A protein surface crowded with charges of both signs poses an awkward chemical problem: water already solvates it well, and a binder must repay whatever water it displaces. This site, on a MarR family transcriptional regulator from Burkholderiales (the negative regulator of the multidrug operon emrRAB), has an arginine-rich stretch, a cluster of acidic residues and scattered hydrophobic side chains. The starting design is a 66-residue minibinder that meets it with two helices. All structures and binding outcomes here are computed, not measured.

Target sequence: MTQPSRLDRLLAGRPPELANAIAASRMLFRVAHLLEARIDEALAPFGIDMREYLALVLIADHAVEPLRPSDLSTTLDATRTQVTRLLDGLEKKGLAQRLAGSSTDRRSLHLAQTDAARDLLRRAAPGVHAAYQSGWSAVGTDGTGKALRVLKLLHRELSPPESP

Starting binder sequence: SDEEFYRELIEEIINALRALIRAERALRRAERTGDSQKIYKAEREYRYAKHEFFFSLLELYLHLNQ

The predicted pose of the binder on its target:
Amino acid sequence: MTQPSRLDRLLAGRPPELANAIAASRMLFRVAHLLEARIDEALAPFGIDMREYLALVLIADHAVEPLRPSDLSTTLDATRTQVTRLLDGLEKKGLAQRLAGSSTDRRSLHLAQTDAARDLLRRAAPGVHAAYQSGWSAVGTDGTGKALRVLKLLHRELSPPESP
Amino acid sequence: SDEEFYRELIEEIINALRALIRAERALRRAERTGDSQKIYKAEREYRYAKHEFFFSLLELYLHLNQ
Repeated sequence: MTQPSRLDRLLAGRPPELANAIAASRMLFRVAHLLEARIDEALAPFGIDMREYLALVLIADHAVEPLRPSDLSTTLDATRTQVTRLLDGLEKKGLAQRLAGSSTDRRSLHLAQTDAARDLLRRAAPGVHAAYQSGWSAVGTDGTGKALRVLKLLHRELSPPESP
Repeated sequence: SDEEFYRELIEEIINALRALIRAERALRRAERTGDSQKIYKAEREYRYAKHEFFFSLLELYLHLNQ
């Protein structure tokens, strides 16, 4: 049987609303960190990390309506500088390209993935999927579904309102 | 005991601060390389160490204001 954590002891006797919010928030940061590490570990043999993998998946998913670098900044919650470094690294690895949008708007770049990236994603996907599944295995299918519902609500509540 | 628990809280703050300092130094080293993968990992570790440090301070605050 596990003993109460130090945090559990500090929060005993406080209003449940506050105690749960503090404990849950701390656990979200810790779990996110641990999950990222598991996914990075699965990707290490392919020479990329989780953020690179997610960027490549997003670029692949938008082959018909290509993404701009700013779209990655929004989706990955990353600064423009972080996205530029990410794309520089992907280009050096031969995995992505930044292409001019049109002859009349050369400042509008769009993102495309290379054949090497498509092959890499195909090869890496099984390990990445297993890393996600192993991280959630102890929670079970029902528990994972409940967690997803709660996380979707929290994400919606904490997200900025959509722009018109 | 209450005194032992207080000592644990202080020790955790010190450990978290040291981890934060190490993470900041690692981020500066990574930035000098220009390697986006190294920078990304160091930024992630720095952000995590910051959260852990500030949370250890919150734990002490909660203990002192029971």

## Trial 1: Y40W

Could Y40W, in the binder's second helix, give it a tighter hold on the target?

Result: Yes, the predicted hold is tighter, and this becomes the running best. Binder Tyr40 rests against target Asp49 and Arg51. Tryptophan keeps those contacts, extends to target Glu36, Asp40 and Met50, and hydrogen-bonds to Asp40. The indole probably suits this acidic patch because it combines a broad face with an NH donor.

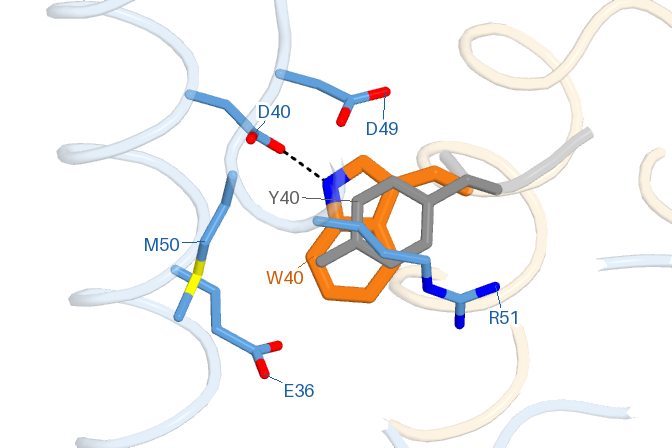
Y40W, with the old side chain in gray, the new one in orange, and target Glu36, Asp40, Asp49, Met50 and Arg51 in blue. Each close-up shows one of several predicted models, with close polar atoms joined by dashes; the text follows the consensus of the predictions, so the two can differ.

## Trial 2: W40N

If W40N is introduced, does binding go down?

Result: Yes, predicted binding drops, so Trp40 stays. Asparagine hydrogen-bonds to target Asp49 but gives up the indole's packing and its bond to target Asp40. A small polar group apparently cannot replace that surface.

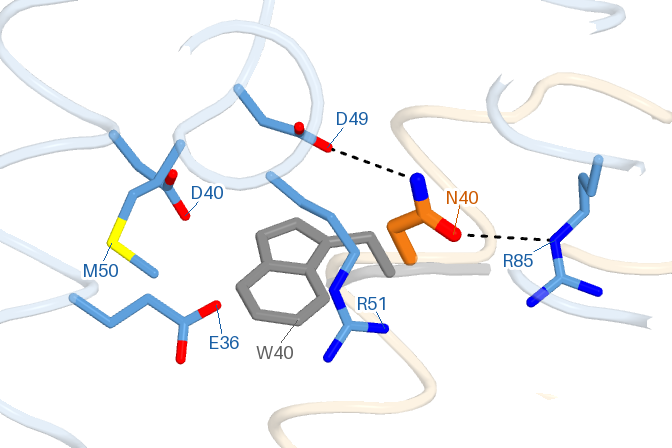
W40N amid target Glu36, Asp40, Asp49, Met50 and Arg51.

## Trial 3: E12Y+S36W

Is E12Y+S36W likely to improve, impair or maintain binding?

Result: It is predicted to impair binding severely. In the binder's first helix, Tyr12 trades a salt bridge with target Arg6 for packing and a hydrogen bond to target Arg26. In the second, Trp36 spreads over target Gln82, Arg85 and Leu86, while binder Trp40 loses its bond to target Asp40. Lost charge pairing or disruptive bulk could be responsible.

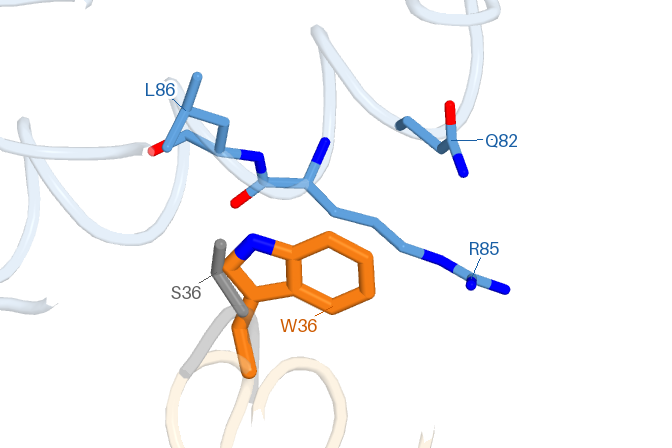
S36W beside target Gln82, Arg85 and Leu86.

## Trial 4: Q37N

Does the Q37N variant bind better or worse than the running best?

Result: Neither; predicted binding is about the same, and Gln37 stays. This second-helix glutamine touches target Ile48 and hydrogen-bonds to target Glu52 and the Gly47 backbone. Asparagine bonds to target Asp49, Glu52 and Lys93, seemingly an even exchange.

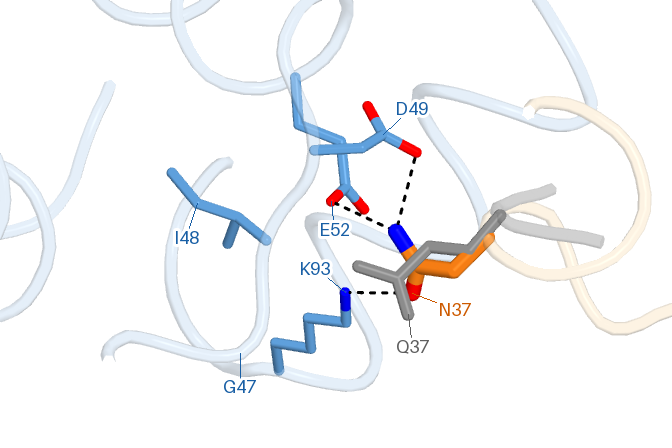
Q37N with target Gly47, Ile48, Asp49, Glu52 and Lys93.

## Trial 5: L9K+L62G

Would L9K+L62G count as an affinity-maturing change?

Result: No, it erodes predicted affinity. Binder Leu9 lies against target Arg6, and binder Leu62 against target Leu10 and Arg14, with a backbone hydrogen bond to the latter. Neither replacement keeps a stable contact. Lysine brings positive charge toward an arginine and glycine removes a hydrophobic side chain, so either could hurt.

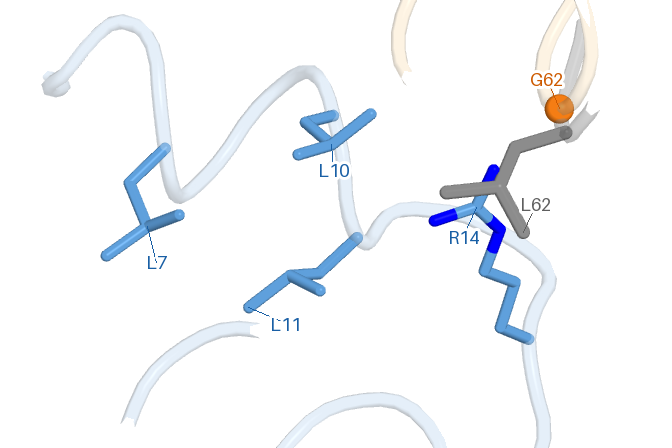
L62G near target Leu7, Leu10, Leu11 and Arg14.

## Trial 6: Q66S

Could Q66S tighten the binder's hold?

Result: No, the modelled hold stays similar, and the mutation is not kept. The binder's last residue sits in a loop and only grazes target Arg14 as either glutamine or serine, so little seems to be at stake.

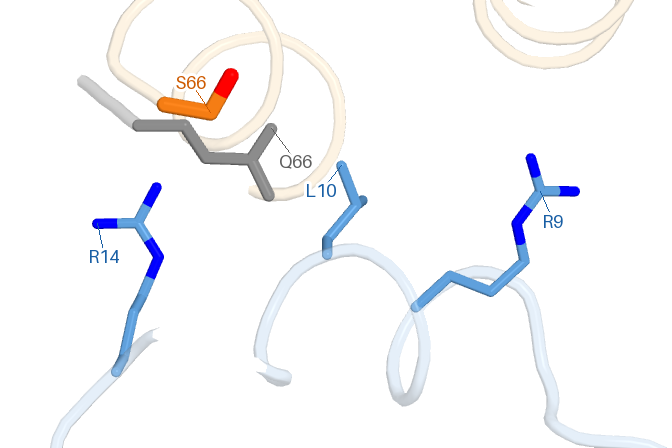
Q66S near target Arg9, Leu10 and Arg14.

## Trial 7: E52D+E59P

Does binding fall when E52D+E59P is introduced?

Result: Yes, predicted binding falls sharply. Binder Glu52 forms salt bridges with target Arg26 and Arg30, which the shorter aspartate loses. Binder Pro59 touches target Arg6 and Leu7 but forfeits the glutamate's salt bridge to Arg6. Proline may also distort the second helix, though the mutations' effects cannot be separated.

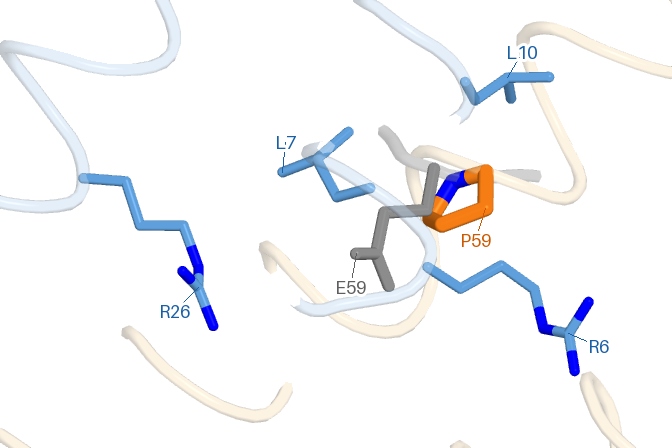
E59P with target Arg6, Leu7, Leu10 and Arg26.

## Trial 8: W40G+E59Q

Should W40G+E59Q be expected to improve, impair or maintain binding?

Result: It is expected to impair binding. Binder Gly40 merely brushes target Asp49, vacating the patch that tryptophan covers. Binder Gln59 stays against target Leu10 but lacks the charge for a salt bridge with target Arg6. Both losses plausibly contribute.

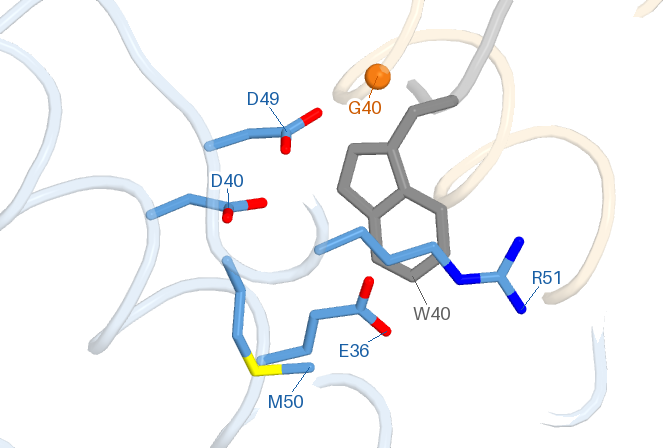
W40G amid target Glu36, Asp40, Asp49, Met50 and Arg51.

## Trial 9: Q37F+R44K

Compared with the running best, does Q37F+R44K bind better or worse?

Result: Much worse, by prediction. Binder Phe37 lies against target Ile48 and Asp49 but cannot make glutamine's hydrogen bonds. Binder Lys44 keeps the salt bridge to target Asp40 yet loses contact with target Ala37. Between them, binder Trp40 loses its bond to Asp40 and some packing, suggesting that the damage spreads to a neighbour.

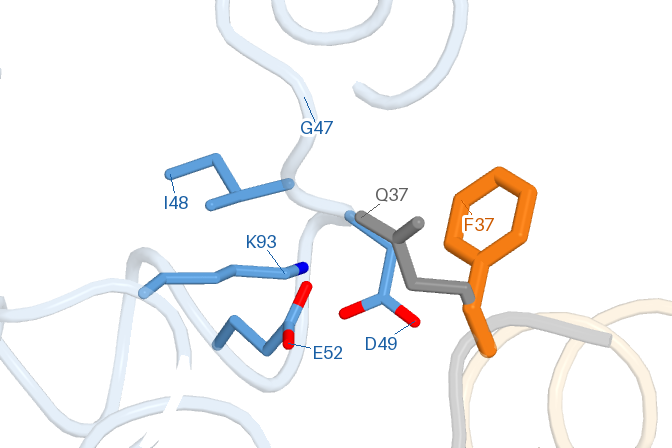
Q37F with target Gly47, Ile48, Asp49, Glu52 and Lys93.

## Trial 10: R44N+H63Q

Does R44N+H63Q mature affinity?

Result: No, it greatly erodes computed affinity. Binder Asn44 hydrogen-bonds to target Glu36, replacing arginine's packing and its salt bridge with target Asp40. Binder Gln63 only skims target Leu10, where histidine sits snugly. Binder Trp40 again loses its hydrogen bond, hinting that Arg44 helps seat it, although neither mutation is tested alone.

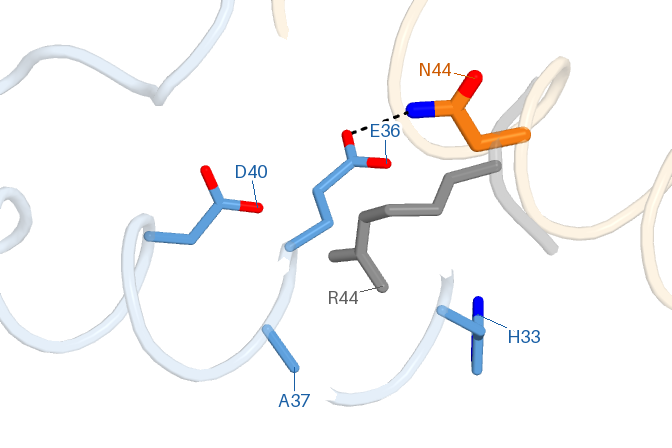
R44N beside target His33, Glu36, Ala37 and Asp40.

## Trial 11: L9I+E12N

Could L9I+E12N give the binder a firmer grip?

Result: Yes, the predicted grip is firmer, and both mutations join Y40W in the running best. Binder Ile9 leans on target Arg6 as leucine does, while binder Asn12 rests against that arginine in place of a salt bridge. These contacts do not explain the gain, and neither mutation can be credited alone.

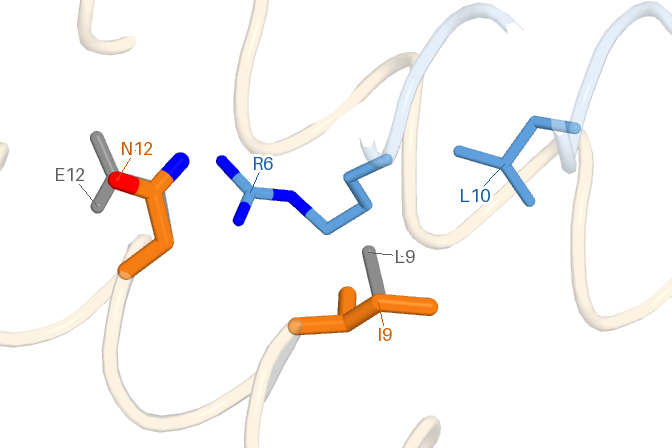
L9I+E12N beside target Arg6 and Leu10.

## Trial 12: E45A+Y48Q

With E45A+Y48Q in place, does binding go down?

Result: No, predicted binding holds steady, and the running best is unchanged. Midway along the binder's second helix, Glu45 hardly reaches target His33, so alanine has little to lose. Binder Gln48 keeps tyrosine's contact with His33 but not with target Arg30, which suggests that the latter contact is dispensable.

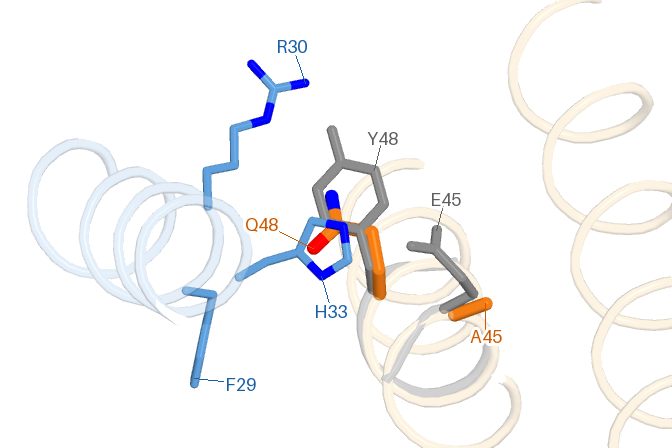
E45A+Y48Q with target Phe29, Arg30 and His33.

## Trial 13: E8I+E43D

What is the likely effect of E8I+E43D: improved, impaired or maintained binding?

Result: Predicted binding is impaired. Binder Ile8 gives up a salt bridge with target Arg6. Binder Glu43 pairs with target Arg51 and hydrogen-bonds to target Gln82, whereas aspartate does neither, presumably for lack of reach. Either lost charge pair could account for the decline.

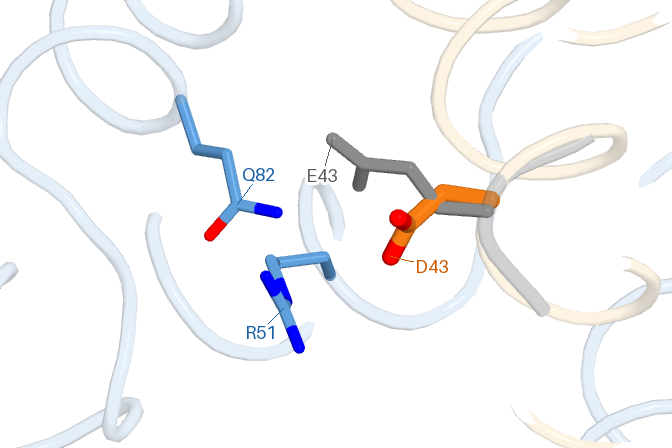
E43D near target Arg51 and Gln82.

## Trial 14: H51V

Would the H51V variant bind better or worse than the running best?

Result: Neither; modelled binding is much the same, and His51 stays. Histidine and valine both sit against target Phe29, so this contact does not appear to require a ring.

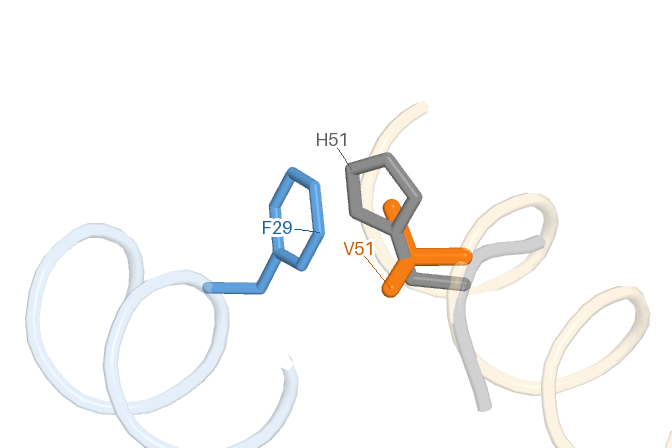
H51V beside target Phe29.

## Trial 15: Q37R+R47Q

Would Q37R+R47Q qualify as affinity maturation?

Result: No, predicted affinity declines. Binder Arg37 lies along target Gly47, Ile48 and Asp49 without glutamine's hydrogen bonds. Binder Gln47 removes a like-charge encounter with target Arg51, but also a salt bridge to target Glu36. These losses, with reduced packing by binder Trp40, seem to outweigh any relief from repulsion.

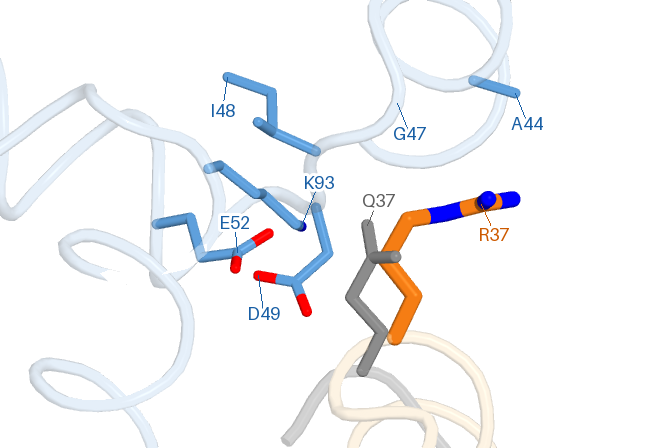
Q37R with target Gly47, Ile48, Asp49, Glu52 and Lys93.

## Trial 16: W40L+E52D

Could W40L+E52D make the binder hold on more tightly?

Result: No, the predicted hold is far looser. Binder Leu40 touches target Leu86 instead of the acidic patch and has no side-chain donor for target Asp40. Binder Asp52 still pairs with target Arg26 but loses Arg30. Both positions probably suffer from the smaller side chains, in unknown proportions.

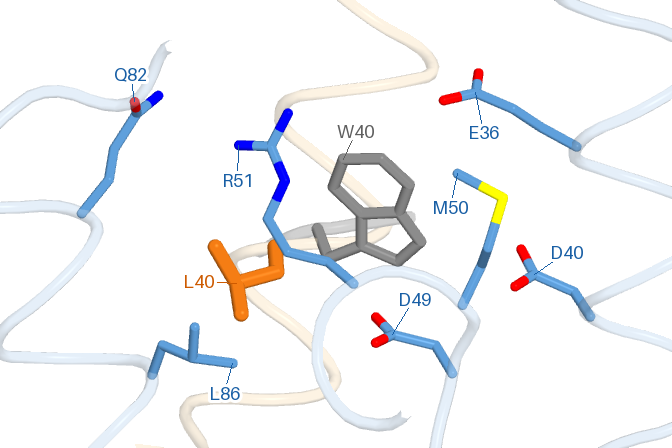
W40L with target Glu36, Asp40, Asp49, Met50, Arg51 and Leu86.

## Trial 17: N12R+F55P

Does introducing N12R+F55P lower binding?

Result: Yes, predicted binding drops steeply. In the running best, binder Asn12 touches target Arg6, and binder Phe55 nestles against target Leu7, Ile22 and Arg26. The variant cannot be placed reliably on the target, so its contacts are unknown. Repulsion between arginines, loss of the aromatic ring and a proline-distorted helix are all possible causes.

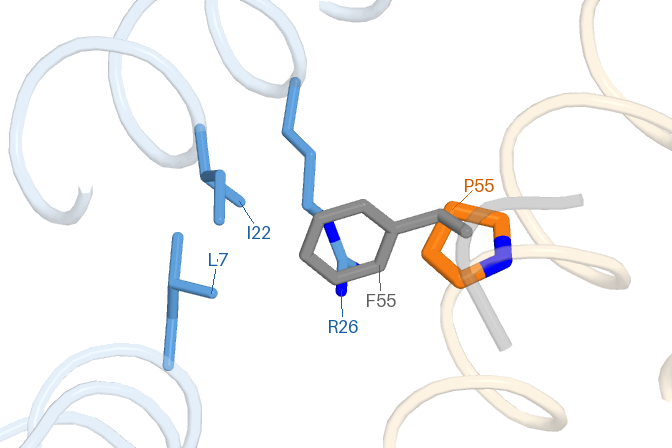
F55P with target Leu7, Ile22 and Arg26.

## Trial 18: Q37N+Y48H

Is Q37N+Y48H likely to improve, impair or maintain binding?

Result: It is predicted to improve binding, and both mutations enter the running best. Binder Asn37 leaves target Gly47 and Ile48, adds a hydrogen bond to target Asp49, and keeps those to target Glu52 and Lys93. Binder His48 stays against target His33 but loses Arg30. Q37N alone is neutral in trial 4, which hints at His48 or the combination, but that trial lacks L9I+E12N, and the contacts do not settle the matter.

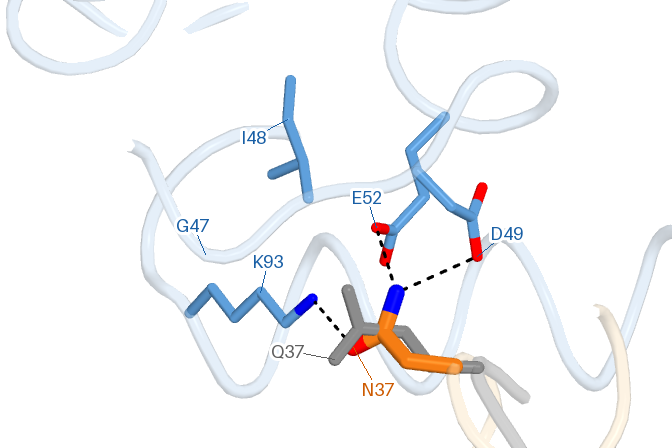
Q37N with target Gly47, Ile48, Asp49, Glu52 and Lys93.

## What the target wants

The best design overall carries L9I+E12N+Q37N+Y40W+Y48H. It is predicted to bind far better than the start, with a confidently modelled interface.

Final binder sequence: SDEEFYREIIENIINALRALIRAERALRRAERTGDSNKIWKAEREYRHAKHEFFFSLLELYLHLNQ

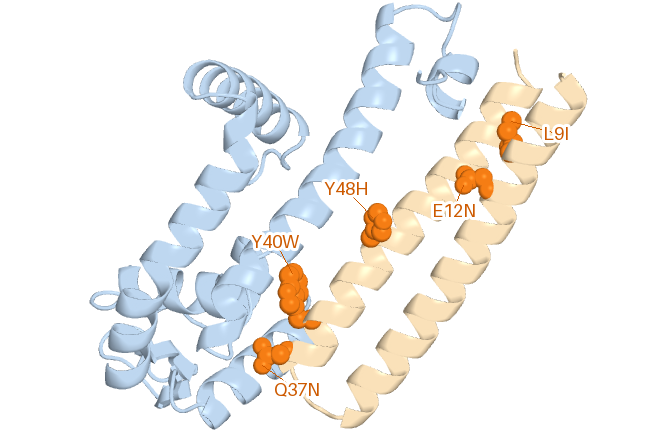
The final complex, with the target in pale blue, the binder in pale orange, and the side chains that differ from the start as orange spheres.

The predictions favor a binder whose second helix follows the target's changing charge. At the acidic patch, the clearest preference is for tryptophan at binder position 40, which offers broad packing and a hydrogen bond to target Asp40. Around it, the favored binder has an amide at 37, arginines at 44 and 47 for the target's carboxylates, and a glutamate at 43, although that evidence comes mostly from paired mutations.

Along the arginine-rich stretch, again judging from pairs, the predictions favor the reach and charge of glutamate at binder positions 52 and 59, with hydrophobic side chains at 9, 55 and 62. Binder Ile9 and Asn12 together suit target Arg6. Binder positions 45, 48, 51 and 66 tolerate the substitutions tried.

The predictions argue against smaller residues at binder position 40, bulky replacements at 36 or 37, shortened or neutralized salt-bridge partners in the second helix, proline within that helix, and positive charge near target Arg6.